# Design review: a nanobody against Didymodactylos carnosus phospholipase A2

The target is a phospholipase A2 from Didymodactylos carnosus, and the sequence used here may be just one domain of the protein. The site lies mostly toward its N-terminus, on a surface of helices, loops and a short strand.

Target sequence: MYRPITDEMYLDFTHSRHFFQFGIMILSETHRNPLDYNDYGCHCGANRYSIQQEPLDDVDKCCQQHDLCYKQCTNVQIPQPSRYVYKATVVLNDIVCKDDQNTCGYKICMCDKQAAECFGKSKYNAEYKNYDIKKCTP

The starting binder is a nanobody (VHH) of 118 residues: QVQLVESGGGLVQAGGSLRLSCAASGSDGKMDPMGWYRQAPGKQRDFLAVILESGSALYADSVKGRFTISRDNAKNTAYLQMNSLKVEDTAVYYCAADDEDDDGPVYWGQGTQVTVSS

Predicted complex (target, then binder):
Amino acid sequence: MYRPITDEMYLDFTHSRHFFQFGIMILSETHRNPLDYNDYGCHCGANRYSIQQEPLDDVDKCCQQHDLCYKQCTNVQIPQPSRYVYKATVVLNDIVCKDDQNTCGYKICMCDKQAAECFGKSKYNAEYKNYDIKKCTP
Amino acid sequence: QVQLVESGGGLVQAGGSLRLSCAASGSDGKMDPMGWYRQAPGKQRDFLAVILESGSALYADSVKGRFTISRDNAKNTAYLQMNSLKVEDTAVYYCAADDEDDDGPVYWGQGTQVTVSS
């Protein structure tokens, strides 16, 4: 007999704001404070789209890819992806994006899912937390 | 307008317990999710726990087993039971919540001070 499913095996955060949605994904995948992934390296954080420095490590690369992923919806009516509401759940340790696949809700959710999974596979280097972005030059 | 009011903070000796409350007012809808954060002087705000309307909860590893989040959906109120408190738990504790029925930002309380003395 296998172990029973824990409370973390099924979470429905379909109507949460992006702040909680992405944070829940990150917590679920990494077991780290989701805010650890803000202001990290050259690409993790607000207003990092113009930075052309090679990512400093795998976490930073996750953030670079996440920023690029969001660009597929930069021309939607909601200019800030962080304000975009989407439908998502966690089922058996898998993040499930539930909006119609043709919508930006689905696409932004998938961007967040991919970033959270990427963080979970990557070593966290505390030295890059609050990295001086002035050093992020090609 | 949704307002979140934290209460229950104060001074407590290490090893002691406190129960924080976060009451949401000004919404006809459900607050889902509700969460607790803290910020020590000179540090970034730190995630502690989040609870969904369903009662499902997630915890930061640093507080798992010592802190318990719960909610009363009828009162739109979340609670944080803090046991086995340590000096390093000293911080301002903030409640955050989302109103399921509006497009507004995540709501934050103004914080309640918890001080754990040795």
């Amino acid at each position: 007999m296998y172990r029973p499913i824990t409370d973390e095996m099924y979470l429905d955060f379909t109507h949460s704001r992006h702040f909680f949605q992405f944070g829940i994904m990150i917590l679920s995948e990494t077991h780290r404070n989701p805010l650890d992934y803000n202001d990290y390296g050259c690409h993790c954080g607000a207003n990092r789209y113009s930075i052309q420095q090679e990512p400093l490590d795998d976490v930073d690369k996750c953030c670079q890819q996440h920023d690029l992923c969001y660009k597929q919806c930069t021309n939607v009516q909601i200019p800030q992806p962080s304000r975009y509401v989407y439908k998502a759940t966690v089922v058996l340790n898998d993040i499930v994006c539930k909006d119609d696949q043709n919508t930006c809700g689905y696409k932004i959710c998938m961007c967040d899912k991919q970033a959270a999974e990427c963080f979970g596979k990557s070593k966290y280097n505390a030295e890059y937390k609050n990295y001086d972005i002035k050093k992020c030059t090609p | 307008q949704v307002q979140l009011v934290e209460s229950g903070g104060g001074l407590v000796q290490a090893g002691g317990s406190l129960r924080l409350s976060c009451a949401a007012s000004g919404s006809d809808g459900k607050m889902d999710p509700m969460g607790w954060y803290r910020q020590a002087p000179g540090k970034q705000r730190d995630f502690l726990a989040v609870i969904l309307e369903s009662g499902s909860a997630l915890y930061a590893d640093s507080v798992k087993g010592r802190f318990t989040i719960s909610r009363d959906n009828a009162k739109n109120t979340a609670y944080l039971q803090m046991n086995s408190l340590k000096v390093e738990d000293t911080a301002v504790y903030y409640c955050a919540a989302d109103d399921e029925d509006d497009d507004g930002p995540v709501y934050w309380g103004q914080g309640t001070q918890v001080t754990v003395s040795s």

Residues are numbered sequentially along each chain, without an antibody numbering scheme. At the outset, the binder's CDR1 lies over target Ser16 and Phe20, CDR2 reaches target Leu11, and CDR3 runs along target His15, Arg17 and Phe19. The framework also takes part, around target Leu27, Asn33 and Pro34.

Every structure and binding outcome here is a computer prediction, and none has been measured. Each trial makes one or two swaps in the reference, which is the best design up to that point.

## CDR1 and CDR2 at the margins of the site

Trial 1 pairs Gly35→Ser in CDR1 with Tyr59→Gly in CDR2, and the predicted effect on binding is about neutral. Binder position 35 only grazes target Phe20, whether it holds glycine or serine. Tyr59 has a marginal contact with target Leu27, whereas Gly59, in a shifted pose, forms a main-chain hydrogen bond with the backbone of target Arg3.

Binder Leu58 and Asp61 pick up packing on target Pro4 and Met1, respectively, while binder Val50 comes off Phe20. These gains and losses may simply cancel. The starting design remains the reference.

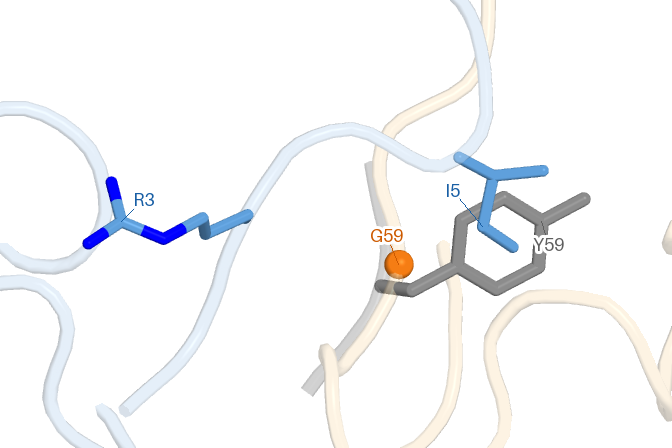
Tyr59→Gly near target Arg3 and Ile5, with the old side chain in gray, the new one in orange and target residues in blue. These views use one predicted model apiece and draw its polar contacts as dashes; the discussion ignores those that don't recur across predictions.

## CDR3 and the stretch from His15 to Phe20

Trial 2 makes the swap Val106→Tyr, and the variant's predicted affinity comes out behind that of the reference. Binder Val106 packs against target Arg17, Phe19 and Phe20. With tyrosine there, the model cannot place the binder reliably, so there are no new contacts to examine. An aromatic ring might seem a natural partner for phenylalanines, but it may be too large for the space that valine fills. The swap is dropped.

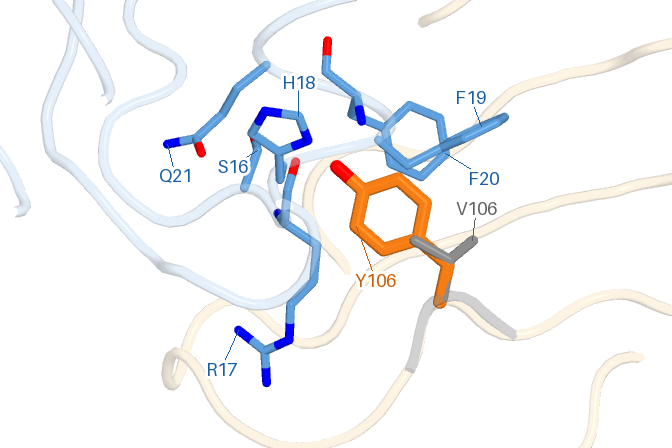
Val106→Tyr, with the variant laid onto the earlier design's pose, beside target Arg17, Phe19, Phe20 and their neighbors.

In trial 3, introducing Glu100→Ser into the binder decreases its predicted affinity for the target. Binder Glu100 rests against target His15, and the serine variant yields no dependable pose. Serine is shorter and uncharged, so the loss could reflect either reach or charge. The reference keeps Glu100.

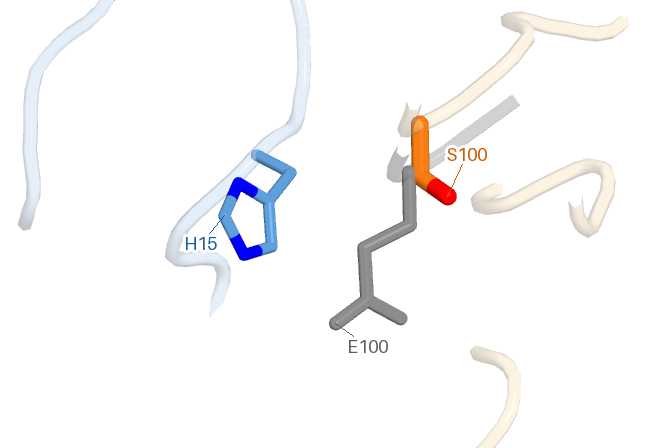
Glu100→Ser next to target His15.

In trial 4, computed binding affinity following Asp99→Arg turns out lower. Binder Asp99 only brushes target Arg17, and the arginine variant has no trustworthy placement, so direct contacts explain little. One possibility is that reversing a charge in this acidic loop makes it a poorer match for the positive Arg17. Asp99 stays.

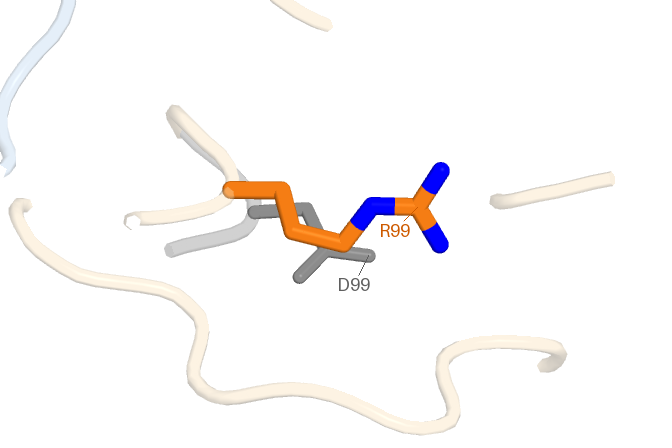
Asp99→Arg, with the variant laid onto the earlier design's pose and no target residue close enough to be drawn.

## Over Ser16 and Phe20

Trial 5 tests Pro33→Asp in CDR1, which is predicted to bind far better than the reference. Binder Pro33 packs on target Ser16 and Phe20, but its ring cannot form hydrogen bonds. Aspartate keeps that packing and adds a hydrogen bond to Ser16, a plausible source of the gain, since a carboxylate is a good partner for a hydroxyl group.

Elsewhere, binder Arg45 now packs on target Leu35. Target Arg17 loses its salt bridge with binder Asp98 and its hydrogen bond with the backbone of binder Asp102, so those interactions appear dispensable in this setting. The Asp33 design becomes the reference.

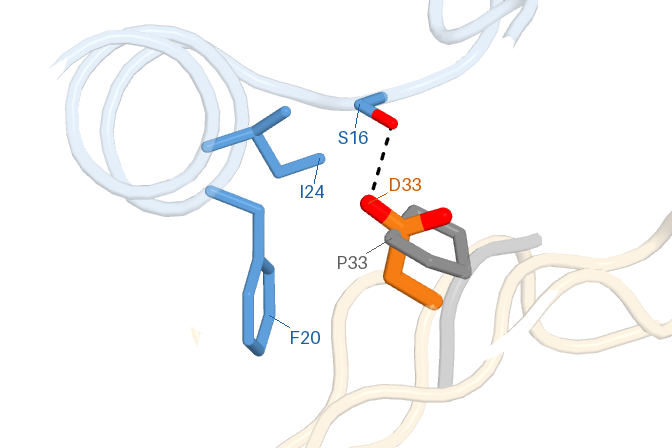
Pro33→Asp among target Ser16, Phe20 and Ile24.

Trial 6 combines Asp33→Pro with Val50→Gly in CDR2, and modeling suggests that the binder loses a great deal of affinity. The swaps remove the group that bonds to target Ser16 and a side chain that packs on target Phe20, and no convincing pose emerges. Restoring proline alone would undo the large predicted gain of trial 5, so the cost of glycine cannot be read from this result. Neither swap is kept.

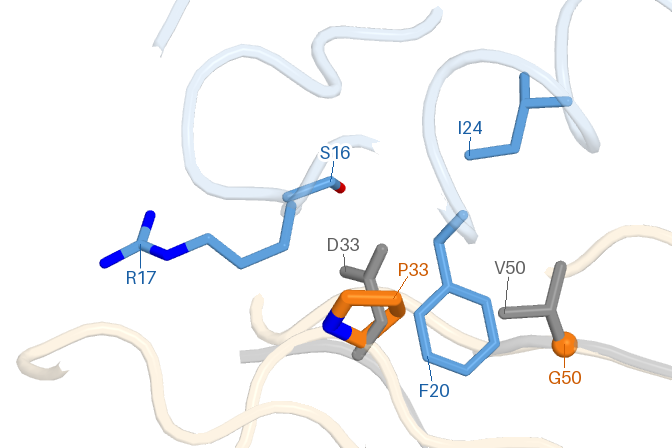
Asp33→Pro and Val50→Gly, with the variant laid onto the earlier design's pose, near target Ser16, Arg17, Phe20 and Ile24.

## Around the Leu11 strand and Leu27

Trial 7 is Ser56→Gln in CDR2, and the predicted effect is favorable for binding. Binder Ser56 hardly reaches target Leu11. The longer glutamine packs against that leucine and hydrogen-bonds to the backbone of target Tyr10. It probably suits this strand because its methylene groups can lie on a hydrophobic side chain while its amide meets the main chain. Gln56 joins Asp33 in the reference.

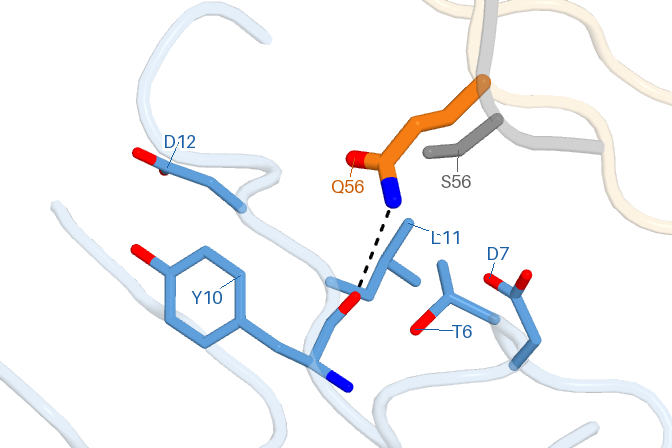
Ser56→Gln beside target Tyr10, Leu11 and Asp12.

Trial 8 joins Asp33→Val to Leu58→Ala, and the modeled affinity of this variant comes out far behind the reference. Binder Asp33 bonds to target Ser16, and binder Leu58 sits in a hydrophobic patch formed by target Ile5, Leu11, Ile24 and Leu27. The variant adopts a different pose, with Val33 on target Phe20 and Ile24, and Ala58 over at target Asn33.

Removing a polar anchor and a hydrophobic one together may leave too little to hold the original orientation, although their shares cannot be separated here. Both swaps are discarded.

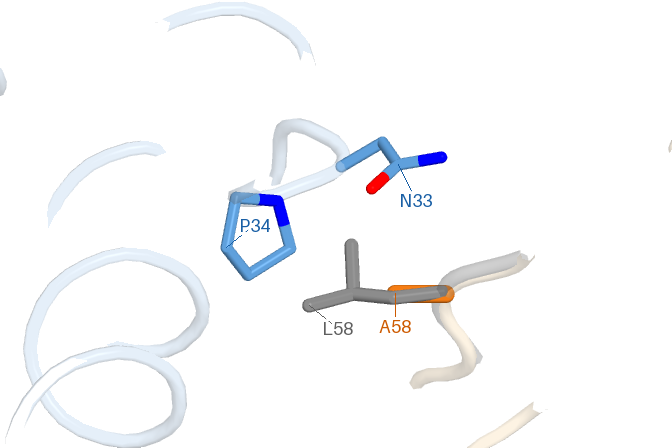
Leu58→Ala, with the old binder laid onto the new pose, near target Asn33 and Pro34.

In trial 9, introducing Tyr59→Asp together with Ala97→Leu in CDR3 decreases the predicted affinity. Before and after, binder position 59 only skims target Leu27 and position 97 only skims target Phe20, so the swapped residues' own contacts do not explain the result.

The differences lie nearby. Binder Tyr37 gains packing on Phe20, but binder Val106 loses it, and binder Asp98 gives up its hydrogen bond to the backbone of target Arg17. The bulkier leucine may disturb the seating of CDR3, though the new charge at 59 could also be responsible. The reference is unchanged.

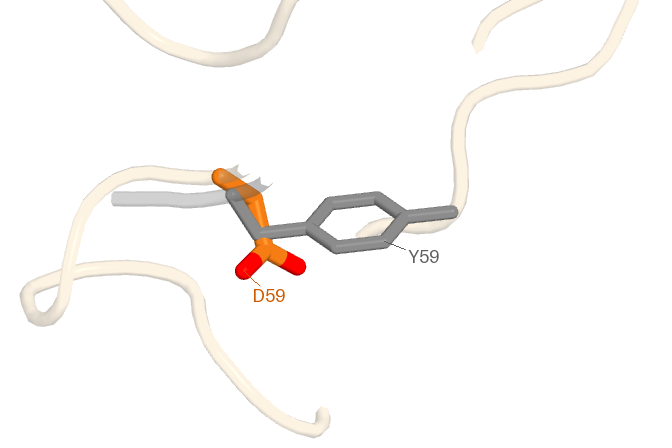
Tyr59→Asp, with no target residue close enough to be drawn.

In trial 10, predicted binding affinity following Gln56→Gly turns out lower. The binder loses the hydrogen bond to the backbone of target Tyr10, and its packing on target Leu11 fades to a faint touch. Glycine and the original serine both fall short of the strand, which supports the view that reach matters here. Gln56 is retained.

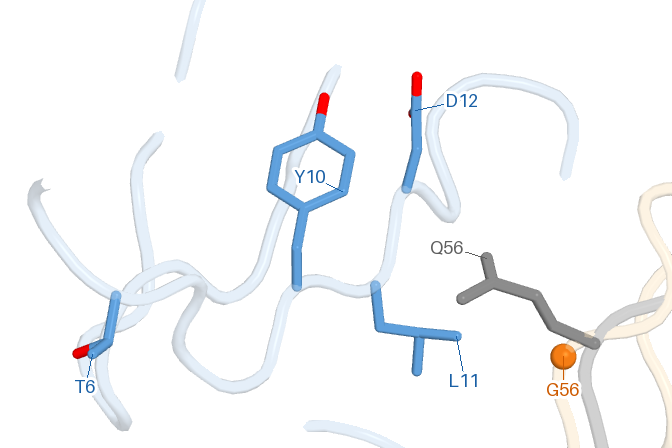
Gln56→Gly near target Thr6, Tyr10, Leu11 and Asp12.

Trial 11 combines Gln56→Gly with Leu58→Ala and is predicted to bind worse than the reference. Gly56 again lacks the glutamine's hold on target Tyr10 and Leu11. Ala58 keeps only slight contact with target Leu11, Ile24 and Leu27, where leucine packs against them and Ile5. Binder Val50 gains contact with Ile24, while binder Val106 leaves target Phe20.

Since Gly56 is already unfavorable alone, this trial does not establish a separate cost for Ala58. The milder outcome compared with trial 8 does suggest that losing Asp33 contributes to the large drop there. Neither swap is carried forward.

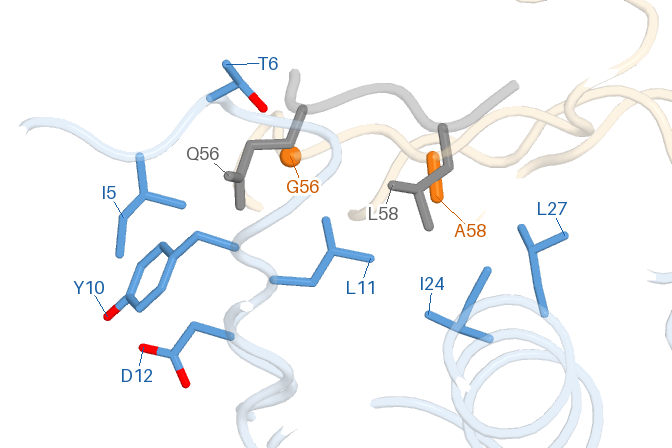
Leu58→Ala and Gln56→Gly with target Ile5, Tyr10, Leu11, Ile24 and Leu27.

## The residues facing Phe20

In trial 12, modeling suggests that the binder loses affinity upon Val50→Ser. Binder Val50 packs on target Phe20, whereas the smaller, polar serine makes only glancing contact with Phe20 and Ile24. The pose shifts, taking binder Asp33 off target Ser16 and binder Leu52 off target Leu11. A new salt bridge between binder Asp32 and target Lys87 apparently does not compensate. Val50 stays.

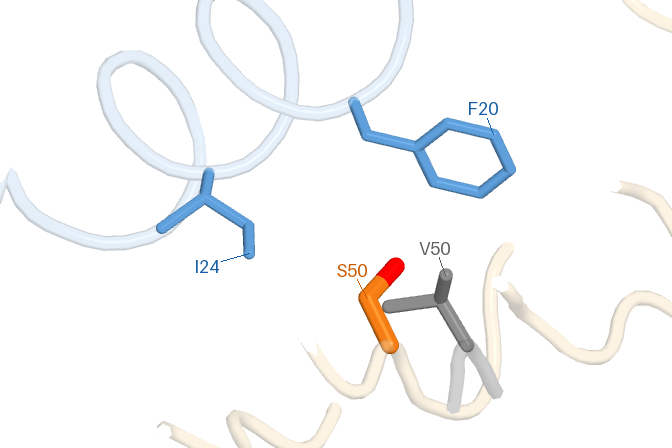
Val50→Ser facing target Phe20 and Ile24.

Trial 13 pairs Gly35→Val with Asp99→Lys, and the predicted effect is strongly unfavorable for binding. In the reference, binder Gly35 and Asp99 are only at the fringes of target Phe20 and Arg17, respectively. The variant's pose is too uncertain to interpret.

Lysine repeats the charge reversal of trial 4, and a branched valine may crowd a position where serine seems tolerated in trial 1. Either could contribute, and both are left out.

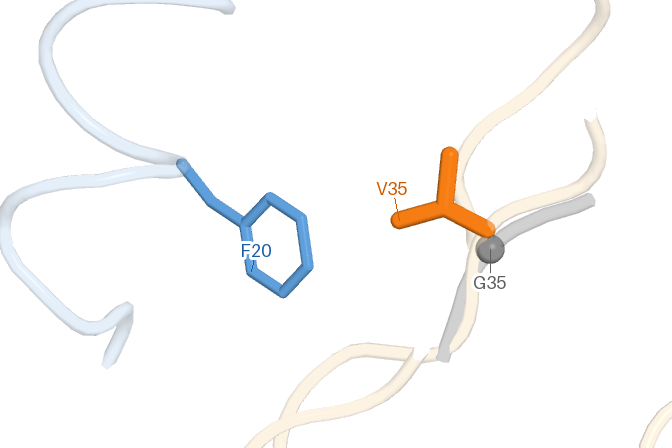
Gly35→Val next to target Phe20.

Trial 14 tries Val50→Gln, and the variant's computed affinity comes out far behind the reference. Glutamine still packs on target Phe20 and also reaches Ile24, but the pose shifts. Binder Asp33 loses both its bond to and its packing on target Ser16, and binder Tyr37 leaves target Leu35, while binder Trp108 gains contact with target Phe13.

A smaller polar residue and a larger one thus both displace Asp33. The likely lesson is that a compact, nonpolar side chain at 50 seats the binder so that its neighbors can engage. The reference keeps valine.

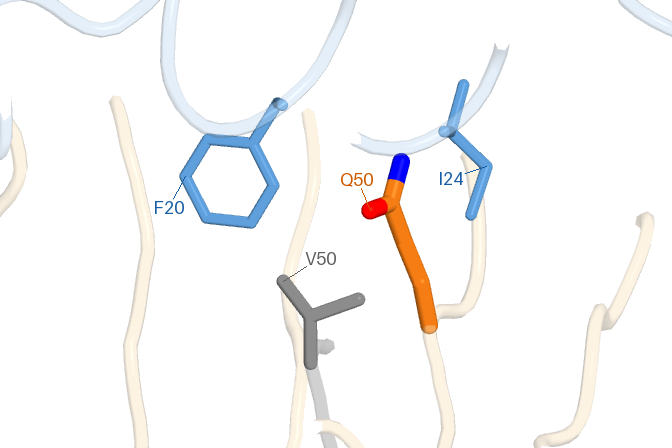
Val50→Gln facing target Phe20 and Ile24.

In trial 15, introducing Ala97→Val and Asp98→Glu into CDR3 increases the binder's predicted affinity. Position 97 remains barely in contact with target Phe20. Binder Asp98 packs on target Arg17 and Phe20 and bonds to the Arg17 backbone. Glu98 extends that packing to Phe19 and bonds instead to the backbone of Phe19 and Phe20.

These residues lie at the start of a helix, where free backbone NH groups suit a carboxylate, and glutamate's extra methylene may supply the reach. The predicted gain comes even though binder Val106 loses Phe20 and binder Trp108 loses Phe19. The contacts point toward Glu98, but neither swap is tested alone, so the credit belongs to the pair. Both enter the reference.

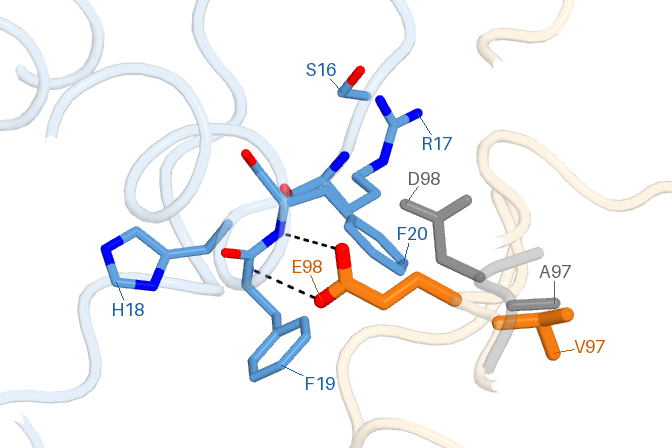
Asp98→Glu and Ala97→Val beside target Ser16, Arg17, His18, Phe19 and Phe20.

## The interface as a whole

The best design overall carries Pro33→Asp, Ser56→Gln, Ala97→Val and Asp98→Glu. It is predicted to bind far better than the starting nanobody, and its interface is modeled with confidence.

Final sequence: QVQLVESGGGLVQAGGSLRLSCAASGSDGKMDDMGWYRQAPGKQRDFLAVILESGQALYADSVKGRFTISRDNAKNTAYLQMNSLKVEDTAVYYCAVEDEDDDGPVYWGQGTQVTVSS

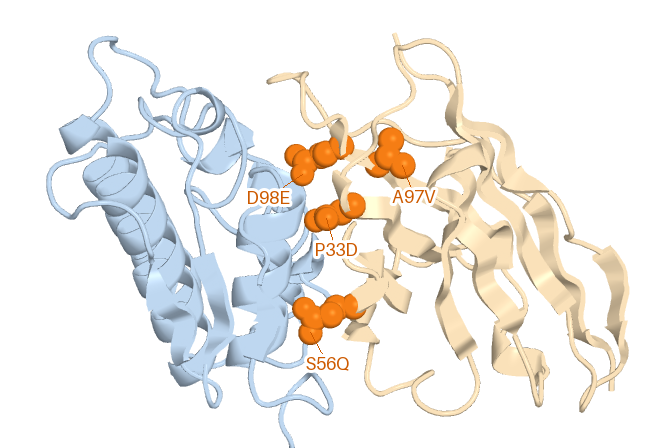
The whole final complex, with the target in pale blue, the binder in pale orange and the side chains that differ from the start as orange spheres.

The predictions favor a binder that covers the target's hydrophobic surface and places polar anchors along its edges. The best-supported anchors are aspartate at binder position 33, for target Ser16, and glutamine at 56, long enough to reach the Tyr10 backbone across Leu11. Glutamate at 98, tested only with Val97, meets the backbone of target Phe19 and Phe20.

For packing, the predictions favor compact valines at binder positions 50 and 106, against target Phe20 and Phe19, respectively. Leu58 covers target Leu11, Ile24 and Leu27, although its contribution is never isolated. Binder Leu52 on target Leu11 and Phe13 is untested. So are framework residues Tyr37 and Gln44 to Phe47, which mainly hold the target stretch from Asn33 to Asp36.

The predictions disfavor polar residues at binder position 50, tyrosine at 106, very short side chains at 56, a positive charge at 99 and serine in place of Glu100. Above all, they argue against swaps that pull Asp33 away from target Ser16, even when new contacts appear elsewhere.